Interface edits in a nanobody designed against an IclR-ED domain

Target, an IclR-ED domain-containing protein from unclassified Acidobacteriota: MGSRAIDGLDLRGRARPYLDRLQDKFGETVFFCILDEGQVFYVEKVESQRSVRTACTVGSRAPAYCTAVGKAMLAELPDAEVNKIIHRWKLKPVTRNTITTASALKDELKAARTRGYAIDDEEKEEGLRCVGAAVRSHSGKLAAAMSISGPAFRMTKERVPEIGQAVMRAANELSAELGYEGRPLEVVRKAAGQSGLRSEPGESRPFFRAQ

Starting nanobody: QVQLVESGGGLVQAGDSLRLSCAASGRTVSDYIMAWFRQAPGKEREFVAAISKGSSLIYYADSVRGRFTISKDNAKNTVNLRMNSLKSEDTAIYYCAATTGRFYRNVTNPGEYDYWGQGTQVTVSS

This is the structural model for those sequences.
Amino acid sequence: MGSRAIDGLDLRGRARPYLDRLQDKFGETVFFCILDEGQVFYVEKVESQRSVRTACTVGSRAPAYCTAVGKAMLAELPDAEVNKIIHRWKLKPVTRNTITTASALKDELKAARTRGYAIDDEEKEEGLRCVGAAVRSHSGKLAAAMSISGPAFRMTKERVPEIGQAVMRAANELSAELGYEGRPLEVVRKAAGQSGLRSEPGESRPFFRAQ
Amino acid sequence: QVQLVESGGGLVQAGDSLRLSCAASGRTVSDYIMAWFRQAPGKEREFVAAISKGSSLIYYADSVRGRFTISKDNAKNTVNLRMNSLKSEDTAIYYCAATTGRFYRNVTNPGEYDYWGQGTQVTVSS
Repeated sequence: MGSRAIDGLDLRGRARPYLDRLQDKFGETVFFCILDEGQVFYVEKVESQRSVRTACTVGSRAPAYCTAVGKAMLAELPDAEVNKIIHRWKLKPVTRNTITTASALKDELKAARTRGYAIDDEEKEEGLRCVGAAVRSHSGKLAAAMSISGPAFRMTKERVPEIGQAVMRAANELSAELGYEGRPLEVVRKAAGQSGLRSEPGESRPFFRAQ
Repeated sequence: QVQLVESGGGLVQAGDSLRLSCAASGRTVSDYIMAWFRQAPGKEREFVAAISKGSSLIYYADSVRGRFTISKDNAKNTVNLRMNSLKSEDTAIYYCAATTGRFYRNVTNPGEYDYWGQGTQVTVSS
């Protein structure tokens, strides 16, 4: 992250039009985040105008392993770096859906990388569903992530593929604006597949039945 | 078995700010959806705001949106309501409530809440 994180004002300004378009299209809160000291750090948001909404404060932190933006960013890191983050912050259970083992998290990160977006399926908070995608700088390094976040009764599993494609497209367009050329949308589309060879939304991880 | 005690009510002028606090004991506020309701004389108890167990989801009544802020303080085991730009129609007894249910549209129904405080009076004079 280096000096690019210190230049976050420029990155925030460049991101804002993409965040606005996502919020306009889906009506849910849109976040823009960086990974700082192994945690998600919220640097910008476009807040939903709806009565029930996601409430994260700009400037606050959240765990990476159970957030959509966090998993989207972790999926772009080398395995050794992910291991350091797991060791430092642990994989504490927060809900019955939280991923709590390193092997299960790494499987989910691989799925997110192939799919092009990550899903928080009520893992941070019961009743919350989020979709996030990573942004890369011209050097190909992780720069940030953006997400759409809302209550699960609006952010339904059936809507996740449409929302995921939109977030991924916005993140990839911002990455291209920053000069990144390493993962064109065609390559990501072929690897992730749209024609029925892909994982279904909501099938990304096992979890136990609620008591 | 969670016990809730509200504080911070009082008499204020229109336009003033006030902060209510609801202290929980017996259990932690992070185990519950926490809400504020209010009841003006002669009226039904009405929903003000709710916050999810992990604080990631918030719901405000339209009449208070933009003026009131609900938050949790896990270290003090409280739920708080910061009330800005108070109006005479905000005059009511304010009640803290808790439930272990799912954060859904029905969090506005008083019947969804198992635990209630005794209330704190807020009076806004014009």

Residues are numbered sequentially along each chain, not by an antibody scheme. Every structure and binding outcome below is a computational prediction, not a measurement.

The site includes a target strand (V52 to T54) with its flanking loops, an acid-rich loop (E122 to G127), and nearby L128, P151 and F153. The binder's CDR2 pairs with the strand and hydrogen-bonds to target E125, while CDR3 reaches target E122, V52 and F153. Each trial edits the binder and is compared with the parent, the best design so far.

Trial 1. The edits are S56K and R102K. In CDR2, S56 hydrogen-bonds to target K124, E125 and the A55 backbone; in CDR3, R102 forms a salt bridge with target E122. The bottom line is poorer predicted binding. K56 keeps the backbone bonds but loses those of the serine hydroxyl, and K102 gives up the salt bridge, only grazing target E126. Placing a positive charge near target K124 may be unfavorable, though the edits are not separated.

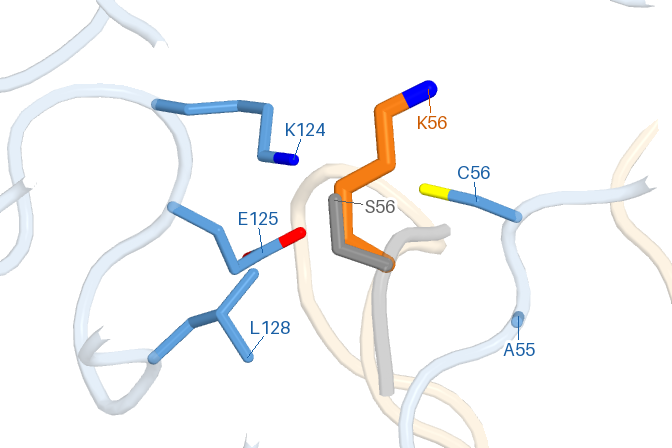
S56K near target A55, K124 and E125, with the old side chain gray, the new one orange and target residues blue. These views use one predicted model apiece and draw its polar contacts as dashes; only those that persist from model to model count as bonds in the text.

Trial 2. R102E reverses the charge facing target E122, and Y104F removes the hydroxyl from a CDR3 ring resting on target F153. The variant's predicted affinity roughly matches the parent's, so the parent stays. E102 lies near the like-charged target E126, and F104 makes only marginal contact with F153. Neither the salt bridge nor the ring contact appears essential.

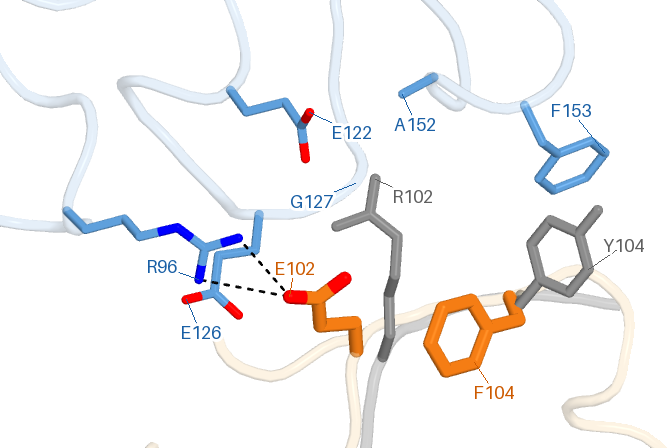
R102E and Y104F with target E122, E126 and F153.

Trial 3. G54N, S56N and L57F all fall in CDR2. G54 and S56 hydrogen-bond to target E125, and L57 sits against target G127, L128 and P151. This variant is predicted to bind far less tightly than the parent. No reliable pose emerges, so its contacts are unknown. An aromatic ring might fit poorly in the leucine's space, but any of the edits could contribute.

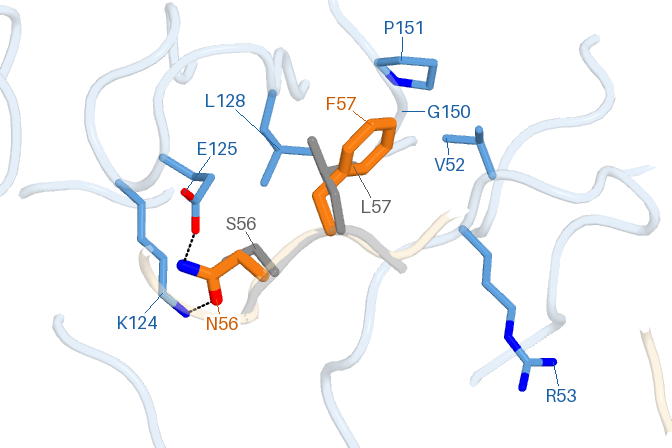
S56N and L57F with target K124, E125, L128 and P151.

Trial 4. S56E replaces the serine bonded to target K124 and E125, and Y59R replaces a CDR2 ring lying against target S51 and V52. Per the model, the pair probably leaves affinity about unchanged, and it is not kept. E56 forms a salt bridge with K124 and packs against K124, E125 and target L128. R59 retains the tyrosine's contacts and adds a hydrogen bond to S51. These polar gains may only repay the cost of shedding water from charged groups.

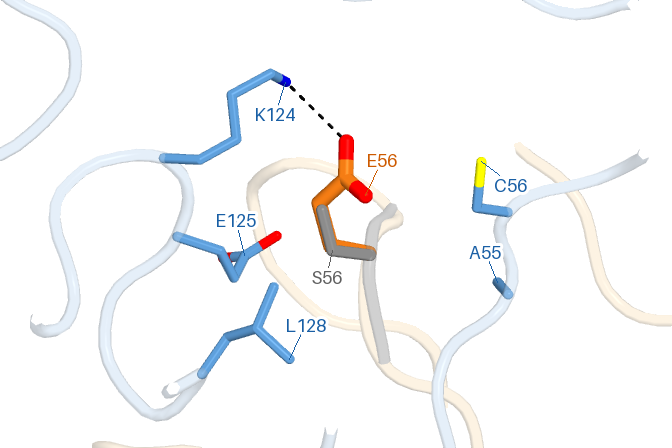
S56E with target K124, E125 and L128.

Trial 5. The edits are S52D, S56Y and Y59H. Both serines hydrogen-bond to target E125, and Y59 covers target S51 and V52. The prediction places the variant far below the parent. Its binding geometry is too uncertain to interpret. Repulsion is a plausible cause, since D52 puts an acid where a hydroxyl served the acidic E125, but that edit is not tested alone.

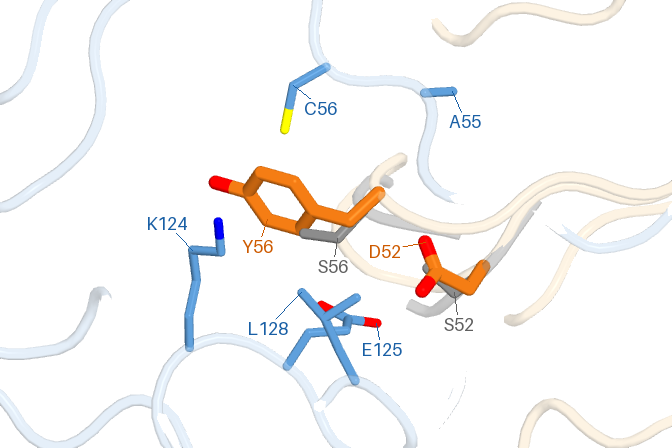
S52D and S56Y with target K124, E125 and L128.

Trial 6. L57Y changes the leucine against target G127, L128 and P151, while F103L changes a CDR3 ring touching target V52. Predicted binding is severely impaired, and the complex cannot be modelled with confidence. As in trial 3, an aromatic residue at 57 accompanies a large loss, suggesting limited room there. Removing the F103 ring may also matter.

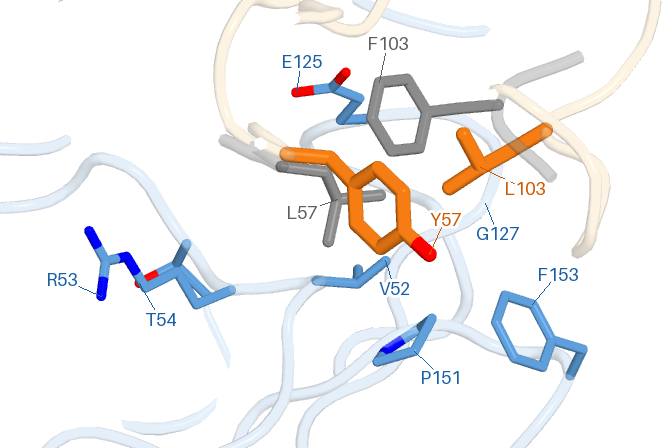
L57Y and F103L with target V52, G127 and P151.

Trial 7. S56T adds a methyl group to the serine bonded to target K124 and E125, and Y104W enlarges the ring on target F153. The net result is essentially unaffected predicted binding, so the parent stands. T56 preserves the hydrogen bonds and reaches target L128, while W104 touches target V52 as well as F153. The added contacts do not explain the flat outcome.

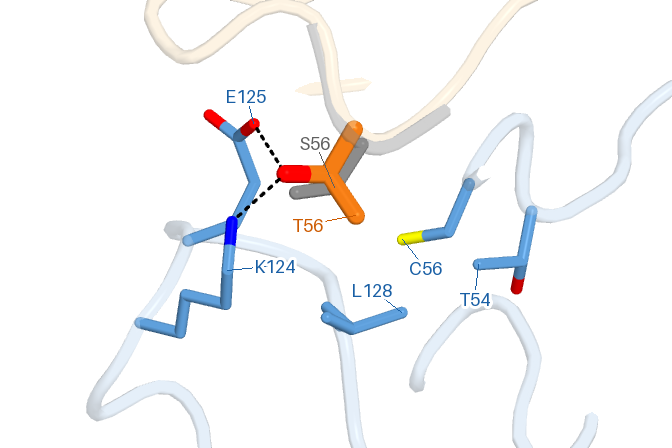
S56T with target K124, E125 and L128.

Trial 8. I58V shortens a CDR2 residue that pairs with the target R53 backbone and rests on target A55. Y104S removes the ring on target F153. Predicted affinity increases, and this variant becomes the parent. V58 keeps both interactions, whereas S104 hardly reaches F153. The contacts offer no clear explanation; valine may suit the paired strand, or a small residue at 104 may let CDR3 settle more easily.

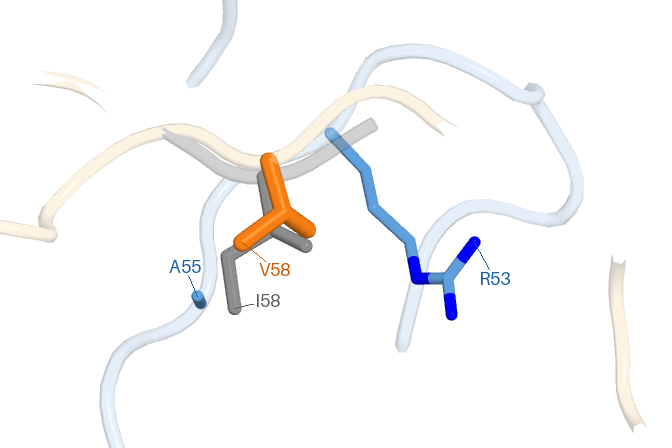
I58V with target R53 and A55.

Trial 9. S56L removes the hydroxyl bonded to target K124 and E125. It comes with N106D and V107S, at CDR3 positions lacking stable target contact. This variant is expected to bind more tightly than the parent, and all three edits carry forward. L56 keeps the backbone bonds to target A55 and E125 and packs against K124, E125 and target L128, while D106 and S107 remain out of contact. Nonpolar packing on L128 and the carbon stems of the charged residues is a likely benefit, although indirect CDR3 effects are possible.

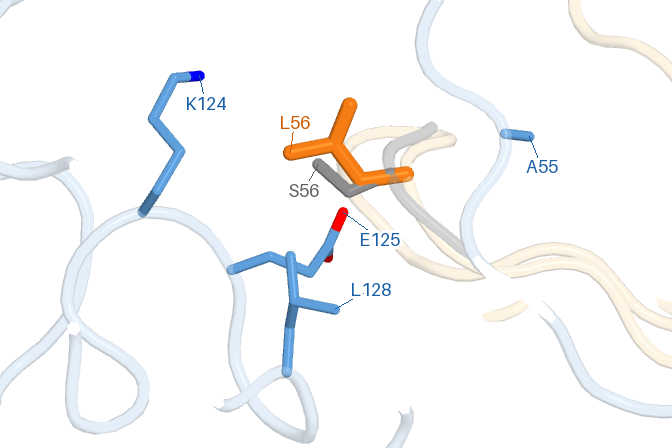
S56L with target A55, K124, E125 and L128.

Trial 10. The edits are S55T, S104Y and R105F. The S55 backbone bonds to target E125, S104 grazes target F153, and R105 rests against it. Per the model, the combination probably lowers affinity. T55 keeps the backbone bond, and both new rings contact F153, so lost contacts do not account for the decline. Together with trial 8, this hints that a small residue suits position 104, though crowding from T55 or F105 is also possible.

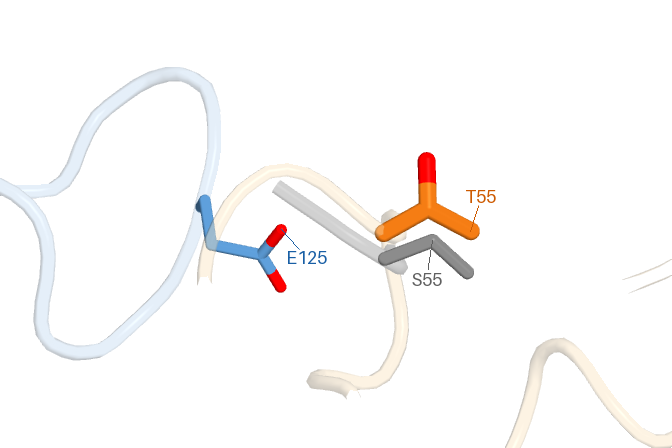
S55T with target E125.

Trial 11. L56W enlarges the side chain against target K124, E125 and L128, and R105D reverses the charge beside target F153. The prediction puts this variant about level with the parent, which is retained. W56 keeps the leucine's contacts and extends to target Y42, C56 and A62, while D105 still touches F153. Position 56 evidently has room for a large ring, and 105 does not seem to need a positive charge, although opposing effects could cancel.

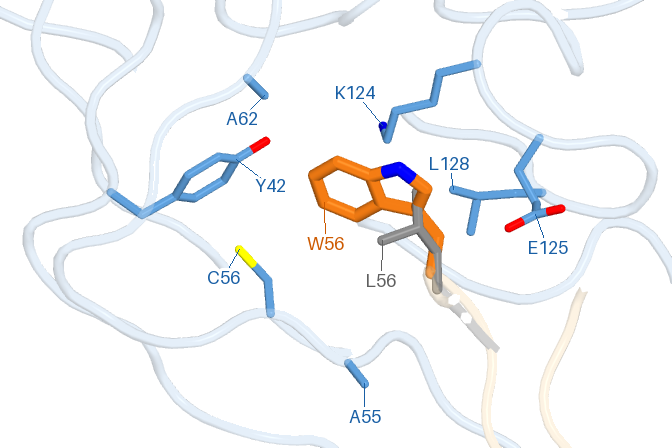
L56W with target Y42, C56, A62, K124, E125 and L128.

Trial 12. G54N adds a side chain where the glycine backbone bonds to target E125, and T108N alters a CDR3 residue with no lasting target contact. Predicted binding is improved, giving a new parent with both edits. N54 retains the backbone bond, packs against E125 and adds a hydrogen bond to the target K124 backbone. N108 stays out of contact, and binder R65 loses its packing against target S51. The firmer hold on the target loop plausibly explains the gain, which suggests that G54N was not itself the problem in trial 3.

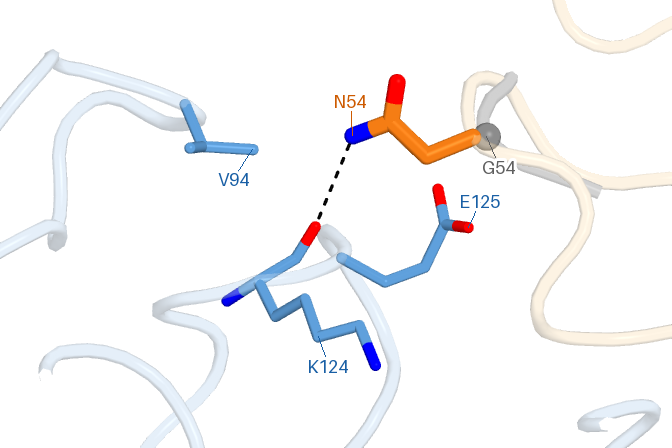
G54N with target V94, K124 and E125.

Trial 13. The edits are L56F, G101M and S104A. L56 contacts target K124, E125 and L128, while in CDR3, G101 skims target E126 and S104 skims target F153. Overall, predicted binding is about the same, and the parent is kept. F56 maintains the backbone bonds but misses L128, M101 has no persistent contact, and A104 behaves like serine. Again a ring at 56 brings no evident advantage, and the hydroxyl at 104 appears dispensable.

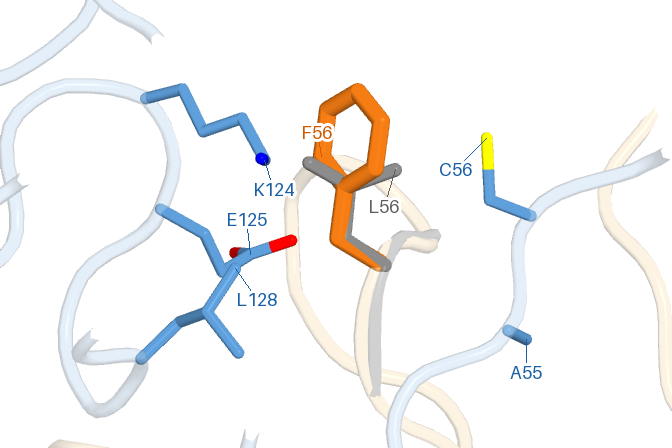
L56F with target A55, K124, E125 and L128.

Trial 14. L57D and G101D introduce acids at the leucine against target G127, L128 and P151 and at the glycine near target E126. Predicted affinity drops sharply relative to the parent, with no dependable pose. D57 would trade nonpolar packing for a partly buried charge, and D101 could repel E126. Either may contribute, but aspartate now joins phenylalanine and tyrosine as a replacement for L57 that accompanies a large loss.

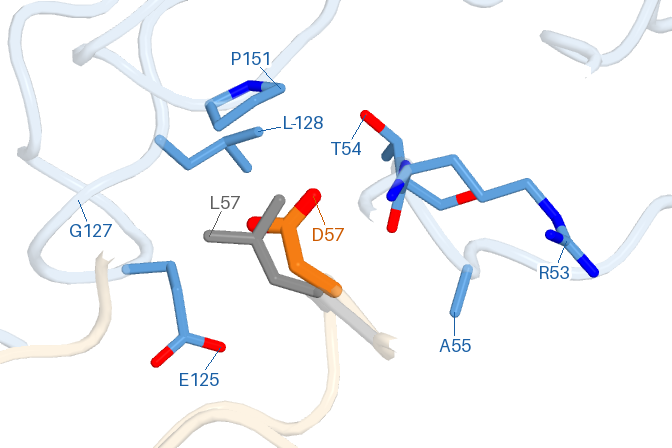
L57D, overlaid on the parent's pose, with target G127, L128 and P151.

Trial 15. Y59S removes the ring against target S51 and V52, and R105Y replaces the arginine on target F153. This variant is predicted to bind less tightly than the parent and is set aside. S59 touches V52 but no longer S51, Y105 still contacts F153, and binder R65 gains packing against target Q49. Position 59 may need a long side chain, since arginine was tolerated in trial 4. Alternatively, a ring at 105 may be unfavorable, as trial 10 also suggests.

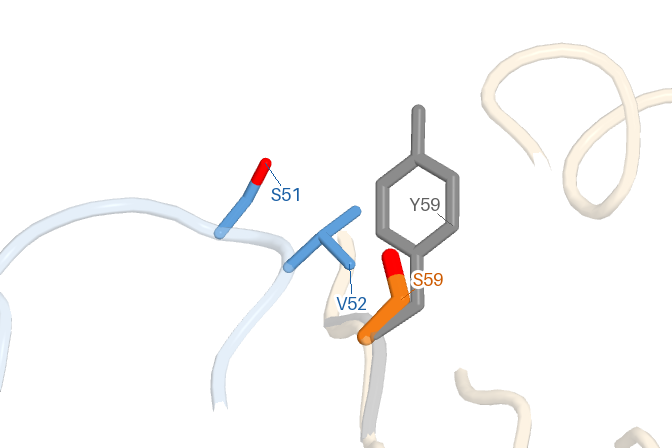
Y59S with target S51 and V52, with the parent overlaid on the variant's pose.

The best design comes from trial 12 and carries G54N, S56L, I58V, Y104S, N106D, V107S and T108N. Its interface is confidently modelled, and it is predicted to bind far better than the starting nanobody.

Final sequence: QVQLVESGGGLVQAGDSLRLSCAASGRTVSDYIMAWFRQAPGKEREFVAAISKNSLLVYYADSVRGRFTISKDNAKNTVNLRMNSLKSEDTAIYYCAATTGRFSRDSNNPGEYDYWGQGTQVTVSS

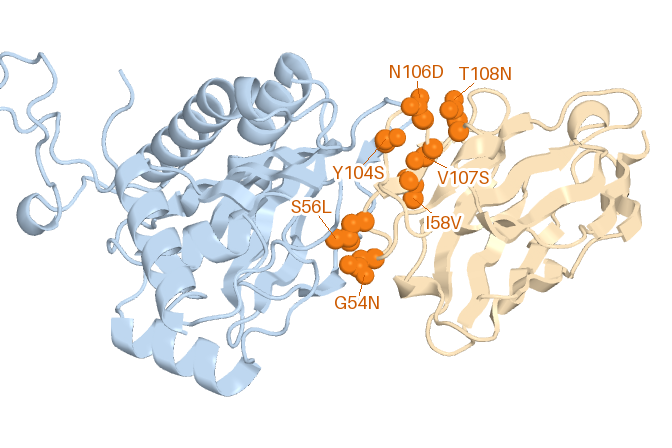
The final complex, with the target pale blue, the binder pale orange and side chains that differ from the start as orange spheres.

For this target, the predictions favor an interface carried by CDR2. Binder residues 52 to 56 hydrogen-bond to target E125, largely through their backbone, and the backbones of L56, V58 and framework Y60 pair with target A55, R53 and S51. The preferred side chains are serine at 52, asparagine at 54, leucine at both 56 and 57, valine at 58 and a long residue such as tyrosine at 59. Binder K53 adds a salt bridge to target E126. CDR3 appears more permissive: a small residue suits 104, and R102 and R105 contact target E122 and F153 without seeming essential.

Because the edits were tested in groups, these preferences remain inferences. The predictions argue most consistently against replacing L57 with a ring or an acid, and more tentatively against acids at 52 or 101, lysine at 56 and rings at 105. Adding aromatic bulk at 56 or 104 brings no predicted gain, even where it enlarges the contact surface.